# Editing a minibinder against glutamate-5-semialdehyde dehydrogenase

The target was bacterial glutamate-5-semialdehyde dehydrogenase, or possibly one domain of it.

Target sequence: MRLKKLAEQTSRDVAEVMAAPPTDAEAKKIVALIEHAIVKAVLETGRRHLDVAVACCSPDRDMAHKISEKLNQANAVLIANLSSLR

Starting binder: PSLEEILEKLMNASEEEIEEVLKELEELFVKRVEEVAKKKGLSENVVGMFKGQFGQVSFLFKELVSEIDKERRQAFVDGFRALFDIVEEVENAN

Modelled complex:
Amino acid sequence: MRLKKLAEQTSRDVAEVMAAPPTDAEAKKIVALIEHAIVKAVLETGRRHLDVAVACCSPDRDMAHKISEKLNQANAVLIANLSSLR
Amino acid sequence: PSLEEILEKLMNASEEEIEEVLKELEELFVKRVEEVAKKKGLSENVVGMFKGQFGQVSFLFKELVSEIDKERRQAFVDGFRALFDIVEEVENAN
């Protein structure tokens, strides 16, 4: 909902700077690309939060680091699987 | 209910059912994380890492579920399963 509305607004902003308006099919693909980029940014920001959490863990730092690596790997797989490029 | 039963519900749930199914999944996940953390002596910070990642995936799923196809919905289900798998890897670590 919020991500879809943001992607749609951004697509309209892109269309305003283009020399020719996109076709309906192109506009739909542009919205999907923008939405995927936003999803990727959300998951990558989560990576930074994991880095901070690892830095704050003193008694279980080695385990926290291993868990962070696995969570980041899971995020990367999710990003790849959500791509329209298969 | 088992993890696979809840994930199957998540794959097939209507938009109206999604929040309830995700809450069920979250309760199972949090319970399992807290059990493993107690057994392995993991800090509340590590528990928070797991909860935060679940919340992030859950948030994105709720934002996208009305517009994604079956293949991408399966990708989210696989993403949730991966989080549970990581918790089990931690329990099984030496």

All structures and outcomes here were computed, and none was measured in an assay.

## The helical face and its edges

The first candidate changed binder Gly52 to Tyr, Gln53 to Ser and Arg72 to Trp. For this variant, the predicted affinity improved. On helix 3, Gly52 had made no steady contact, whereas Tyr52 lay against target Gly46, His49 and Leu50 and hydrogen-bonded to His49. Ser53 still touched target Leu71 but gave up the glutamine's hydrogen bond to Asn75.

On helix 4, Arg72 had rested against target Leu82 and Ser84, while Trp72 spanned Glu35, His36, Leu82 and Leu85. The aromatic rings probably buried more surface, though no single edit could be credited. All three were carried forward as the running best.

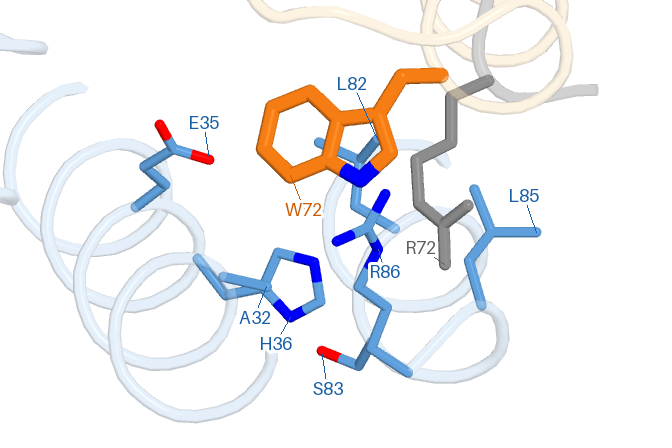
Arg72 to Trp near target Glu35, His36, Leu82 and Leu85, with the old side chain gray, the new one orange and target residues blue. Dashes in these pictures mark polar contacts in a single prediction; a bond that most other predictions lack is treated as absent in the text.

Next came Met49 to Ile, which tended to worsen predicted binding. From helix 3, the methionine had reached target Leu50, Ala53, Val54, Ala64 and Ser68, and isoleucine kept only Leu50 and Ala64. A long, flexible side chain apparently filled this largely nonpolar pocket better than a shorter, branched one, so Met49 stayed.

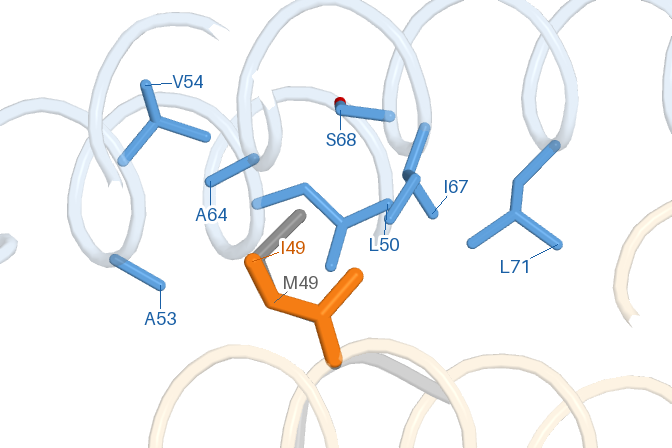
Met49 to Ile among target Leu50, Ala53, Val54, Ala64 and Ser68.

When the binder took on Met49 to Trp and Gln56 to Phe, its modelled engagement was severely impaired. No reliable pose emerged, so the new contacts were unknown. Tryptophan may have been too bulky for the methionine's pocket, and phenylalanine could not have replaced the hydrogen bond from Gln56 to the backbone of target Val42.

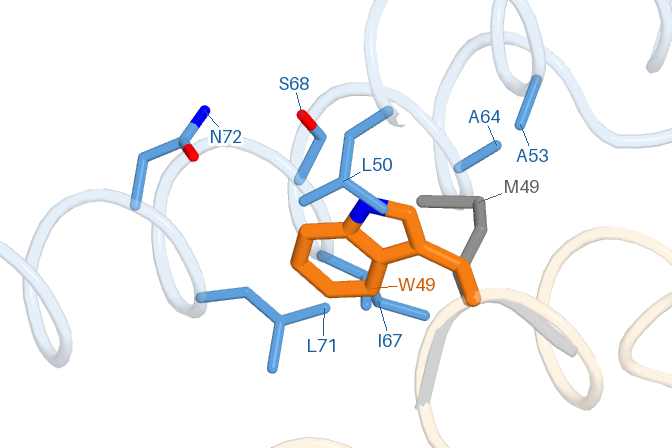
Met49 to Trp, laid onto the earlier design's pose, near target Leu50, Ala53, Ala64 and Ser68.

The combination of Val46 to Arg, Leu64 to Gln and Ser66 to Val was predicted to weaken binding greatly, and the binder could not be placed with confidence. Val46 had sat against target Ala64, binder Leu64 against target Leu3, Lys4 and Glu35, and Ser66 against target Met1. Putting charged or polar groups in place of hydrophobic contacts was a plausible cause.

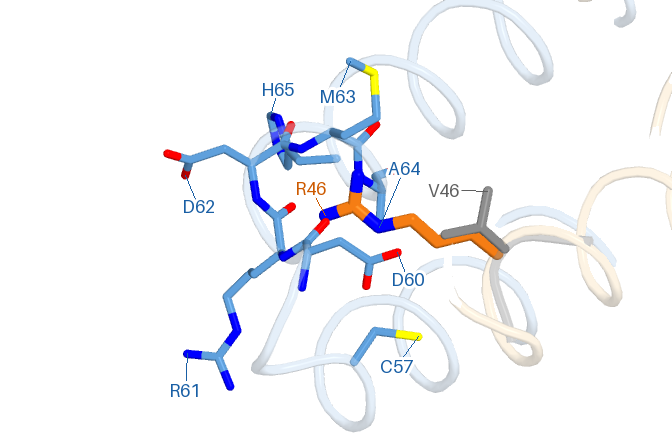
Val46 to Arg, laid onto the earlier design's pose, near target Cys57, Asp60 and Ala64.

For the variant with Ser53 to Val, Glu63 to Phe and Glu89 to Gln, the computed affinity declined steeply, leaving no trustworthy pose. In the running best, Ser53 touched target Leu71, Glu63 hydrogen-bonded to the target backbone at Arg2 and Leu3, and Glu89 formed a salt bridge with target Lys70. Removing the carboxylates may have cost polar anchors at both ends of the interface.

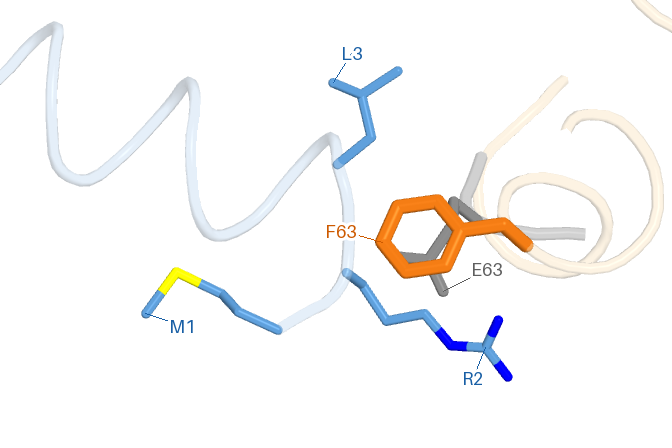
Glu63 to Phe beside target Met1, Arg2 and Leu3.

## Around the ends of the target chain

The next edit was Ser66 to Asp, which tended to improve modelled binding. This residue, in the loop after binder helix 3, touched target Met1 both before and after, so the contacts did not explain the gain. A negative charge may have suited the basic start of the target chain, with its Arg2 and Lys4. Asp66 joined the running best.

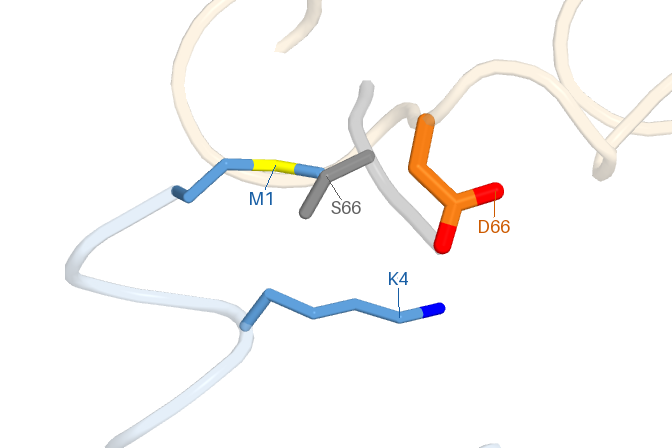
Ser66 to Asp near target Met1 and Lys4.

With Leu64 to Gln and Ala75 to Val, the binder's engagement was expected to be impaired. Leu64 had nestled against target Leu3, but glutamine only grazed Leu3, Glu35 and Val39, and binder Phe59 lost its hold on Leu3 as well. Val75 kept the alanine's contact with target Leu82 and added Asn81 and Leu85. The loosening around target Leu3 seemed to outweigh that extra reach, and neither edit was kept.

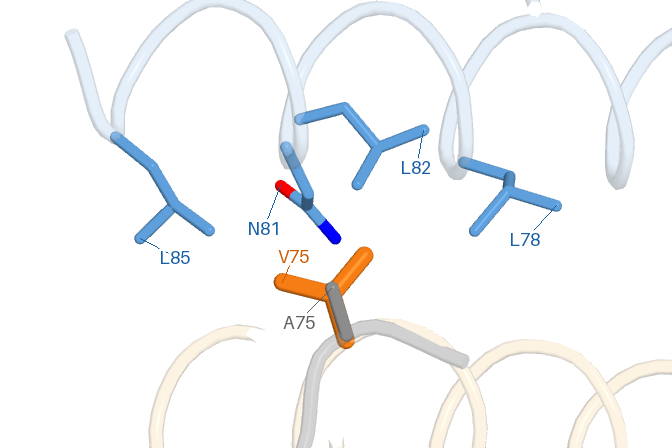
Ala75 to Val near target Leu78, Asn81, Leu82 and Leu85.

Lys62 to Arg, paired with Asp69 to Gly, was predicted to weaken binding. Either side chain at 62 merely brushed target Met1, and neither residue at 69 had a steady partner. Nearby, binder Glu63 lost a backbone hydrogen bond with target Lys4, while binder Glu67 gained a salt bridge to that lysine. Glycine may have loosened the loop, but the direct contacts offered no explanation.

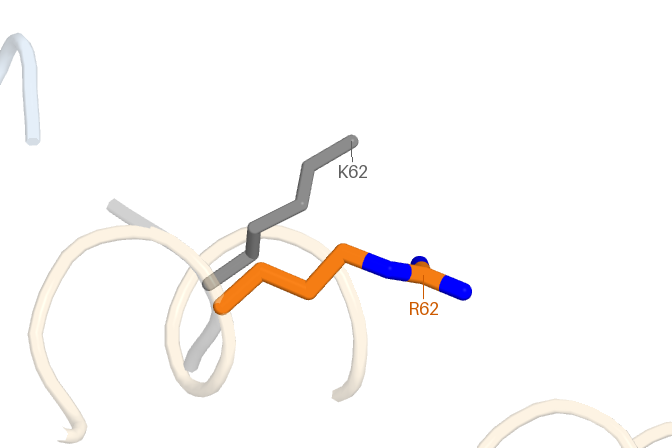
Lys62 to Arg, with no target residue close enough to be drawn.

## Along helix 3 and its flanking loops

For the candidate combining Met49 to Ala, Phe50 to Tyr and Asp69 to Pro, the predicted affinity fell sharply. The complex was too uncertain to read. Alanine would have left the Met49 pocket mostly empty, and tyrosine would have brought a hydroxyl to where Phe50 met target Ile67 and Leu71. Proline could also have strained the binder's loop.

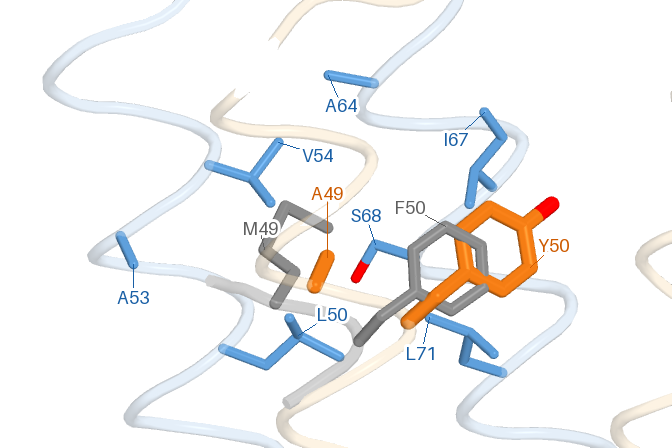
Met49 to Ala and Phe50 to Tyr near target Leu50, Ala64, Ile67 and Leu71.

Then came Ser43 to Met with Glu63 to Tyr, which tended to worsen computed binding. Ser43 had hydrogen-bonded to target Asp60, whereas methionine leaned on target Cys57 and Pro59. Tyr63 lay against target Arg2 and Leu3 and made a backbone hydrogen bond with Leu3, but the bonds to Arg2 and Lys4 were gone. Both sites traded hydrogen bonds for packing, apparently at a loss.

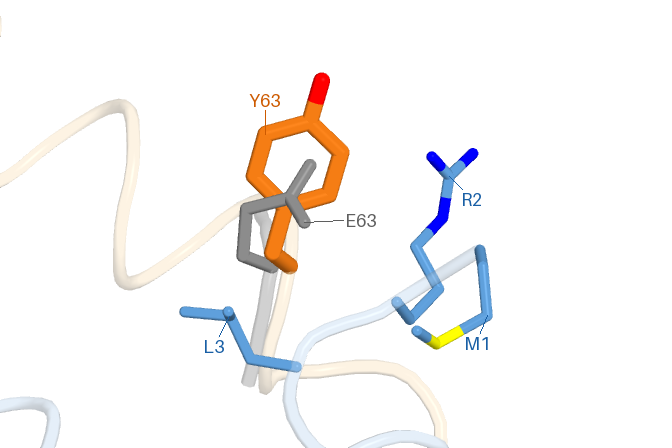
Glu63 to Tyr beside target Met1, Arg2 and Leu3.

When the binder took on Lys51 to Leu and Val77 to Thr, its predicted engagement was enhanced. Neither position, on helices 3 and 4 respectively, contacted the target steadily before or after. Elsewhere, target Arg86 gained a salt bridge with binder Asp69 and a contact with binder Trp72. The effect was presumably indirect, perhaps a shift in how the helices settled. Both edits entered the running best.

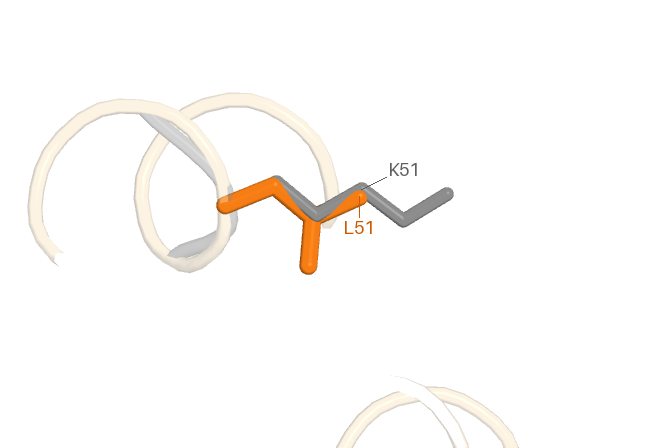
Lys51 to Leu, with no target residue near enough to be shown.

Together, Asn45 to Tyr, Glu63 to Val and Leu64 to Glu were predicted to weaken binding greatly. Tyr45 touched target Cys56 and Cys57 but lacked the asparagine's hydrogen bond to the Cys56 backbone. Val63 held on to target Leu3 while losing the bonds to Arg2 and Lys4. Glu64 still reached target Leu3, as the leucine had, but placed a negative charge near target Glu35. Repulsion and lost hydrogen bonds probably outweighed new contacts from binder Glu15 and Lys62 to target Arg2.

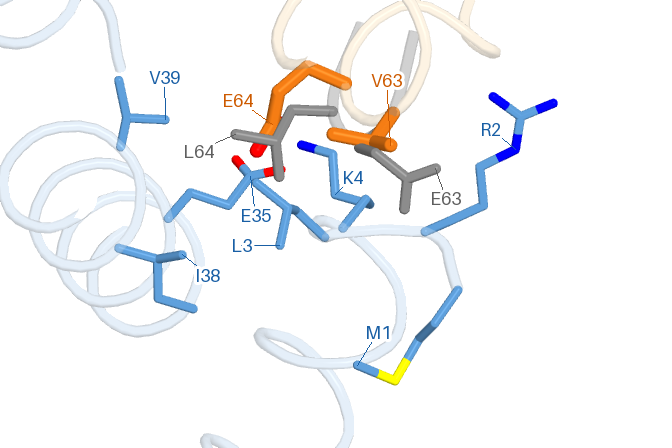
Leu64 to Glu and Glu63 to Val near target Arg2, Leu3, Lys4, Glu35 and Val39.

## Helices 3 and 4 against the target

For the variant with Lys62 to Glu and Trp72 to Arg, the modelled affinity declined. Position 62 kept its backbone hydrogen bond with target Met1. Trp72 had covered target Glu35, His36, Val39, Leu82, Leu85 and Arg86. Arginine retained Leu82 and formed a salt bridge with Glu35, but sat near the like charge of target Lys4. The broad ring seemed to suit this patch better than an ion pair, although the charge reversal at 62 could have contributed.

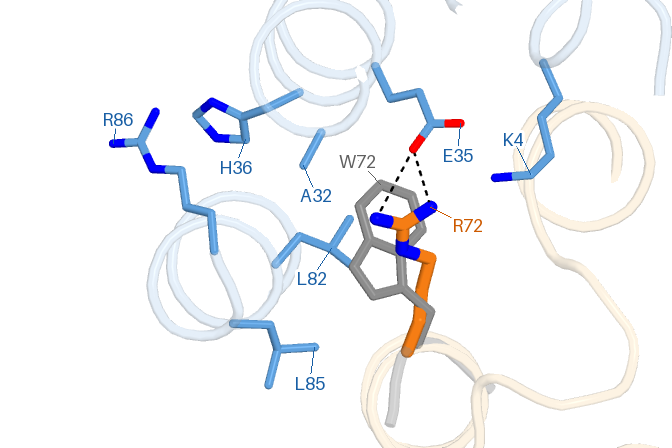
Trp72 to Arg among target Lys4, Glu35, His36, Leu82, Leu85 and Arg86.

Another candidate paired Ser53 to Met with Lys62 to Trp, which made predicted binding much worse. Serine had touched only target Leu71, and methionine added Leu50 and Asn75. However, Trp62 lost the backbone bond to target Met1, binder Gln56 left target Leu43, and binder Asp69 lost its salt bridge to target Lys4. Extra bulk at either site may have disturbed the seating of helix 3.

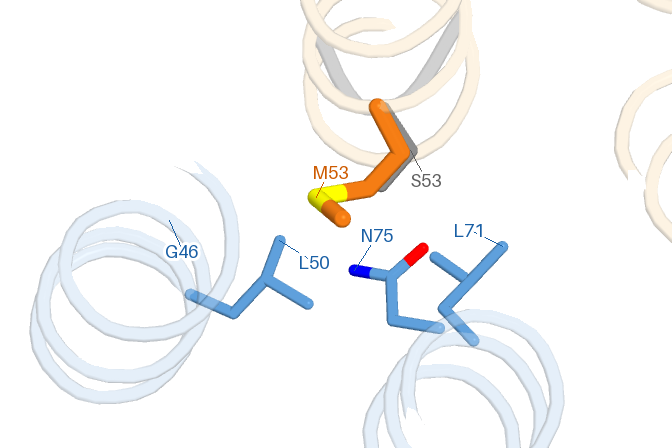
Ser53 to Met near target Gly46, Leu50, Leu71 and Asn75.

With Leu42 to Tyr, Glu63 to Gln and Ile86 to Tyr, engagement was expected to be badly impaired, and no dependable pose was found. Leu42 had only skimmed target Met63, while Ile86 had fitted against target Lys70 and Leu71. Tyrosine may have crowded the latter site, and a neutral glutamine at binder position 63 may have held the target backbone less well.

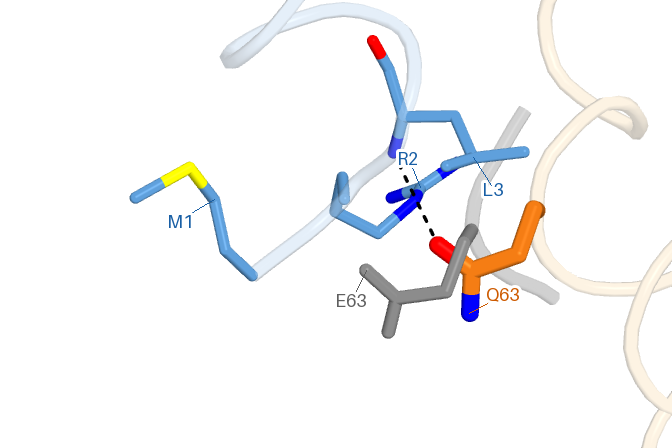
Glu63 to Gln beside target Met1, Arg2 and Leu3.

Ser53 to Phe with Gln56 to Asn was predicted to weaken binding severely. Like methionine, phenylalanine reached beyond target Leu71 to Leu50 and Asn75. Asn56, a methylene shorter than glutamine, lost the hydrogen bond to target Val42 and the contact with Leu43, and scarcely reached Gly46. Crowding at 53 again fitted the result, but so did the shortened reach at 56.

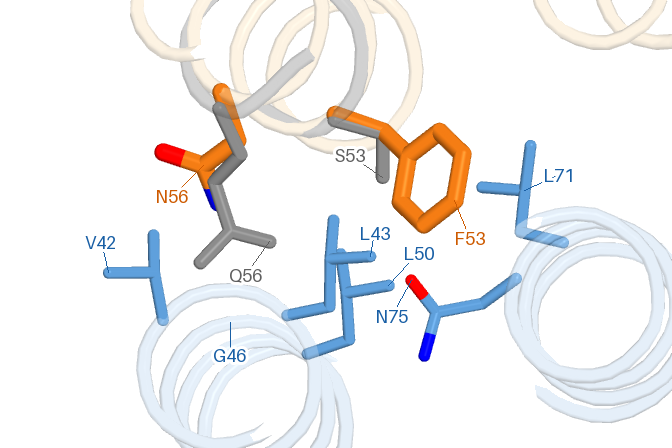
Ser53 to Phe and Gln56 to Asn near target Val42, Leu43, Leu50, Leu71 and Asn75.

For Glu63 to Tyr on its own, the computed affinity dropped steeply. Tyrosine kept contact and a backbone hydrogen bond with target Leu3 but lost the bonds to Arg2 and Lys4. Binder Lys62 and Asp66 also let go of target Met1, and binder Leu64 of target Lys4. This suggested that the glutamate helped organize that whole segment. The penalty had been milder alongside Ser43 to Met, but that comparison was against an earlier running best.

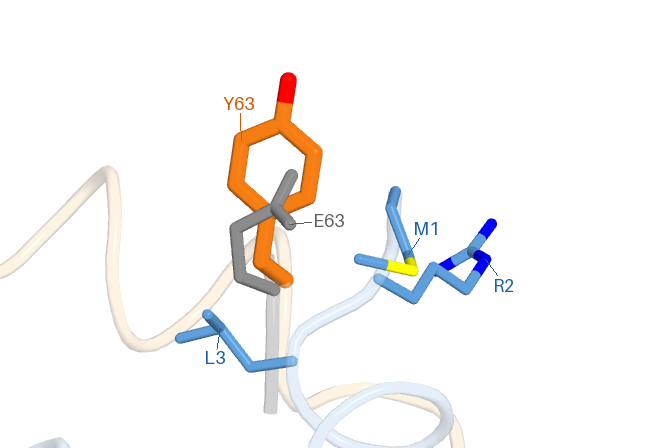
Glu63 to Tyr with target Met1, Arg2 and Leu3.

Ser43 to Ala, Phe50 to Ser and Glu89 to Gln came together, and made modelled binding far worse. Ala43 lost the hydrogen bond to target Asp60. Ser50 hardly reached target Ile67 and Leu71, which the ring had covered, and Gln89 reduced the salt bridge with target Lys70 to a hydrogen bond. Each loss could have mattered, and new contacts from binder Leu42 and Val46 evidently did not compensate.

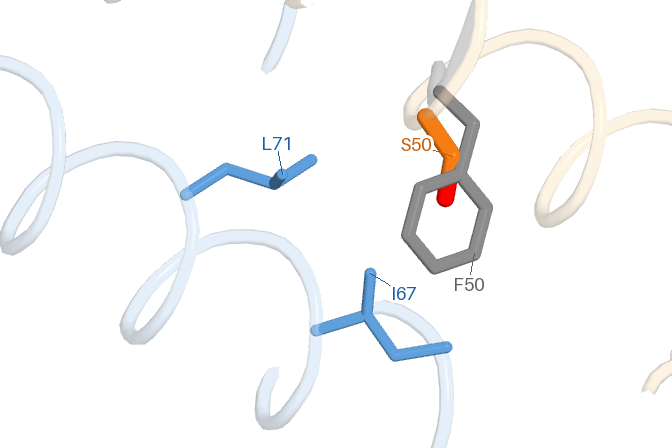
Phe50 to Ser beside target Ile67 and Leu71.

## The whole interface

The best design overall carried Lys51 to Leu, Gly52 to Tyr, Gln53 to Ser, Ser66 to Asp, Arg72 to Trp and Val77 to Thr. It was predicted to bind far better than the start, with a confidently modelled interface.

Final binder: PSLEEILEKLMNASEEEIEEVLKELEELFVKRVEEVAKKKGLSENVVGMFLYSFGQVSFLFKELVDEIDKEWRQAFTDGFRALFDIVEEVENAN

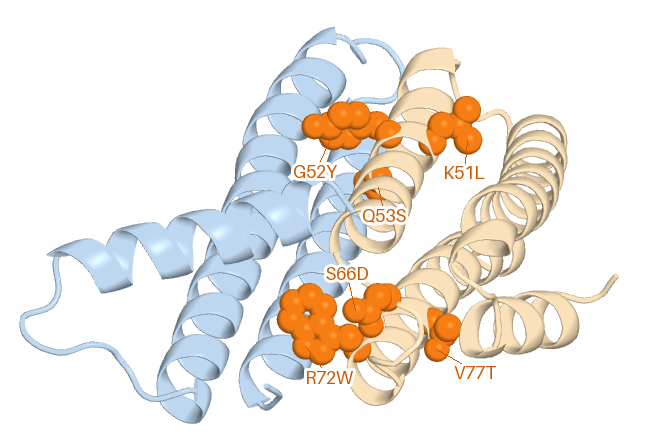
The final complex, with the target pale blue, the binder pale orange and side chains that differ from the start as orange spheres.

The predictions favored a hydrophobic core, with flexible Met49 between target Leu50 and Ala64, and Phe50, Ile86 and Val90 over target Ile67 and Leu71. Binder Val57, Leu60 and Phe76 extended this surface but were never varied. Aromatic Tyr52 and Trp72 were favored together with a small Ser53, and Leu64 gave target Leu3 a nonpolar partner.

Around that core, the predictions favored polar side chains of suitable length and charge: Glu63 for the backbone at the start of the target chain, Asp66 nearby, Gln56 for the backbone of target Val42, Ser43 for target Asp60 and Glu89 for target Lys70. Only the preferences at 49, 63 and 66 were isolated by single edits, and the rest were inferred from combinations.

The predictions disfavored replacing binder Met49 or Glu63, enlarging Ser53, and putting polar groups at 50 or 64, including an acid next to target Glu35. Added contact was not enough when existing hydrogen bonds and packing were lost along with it.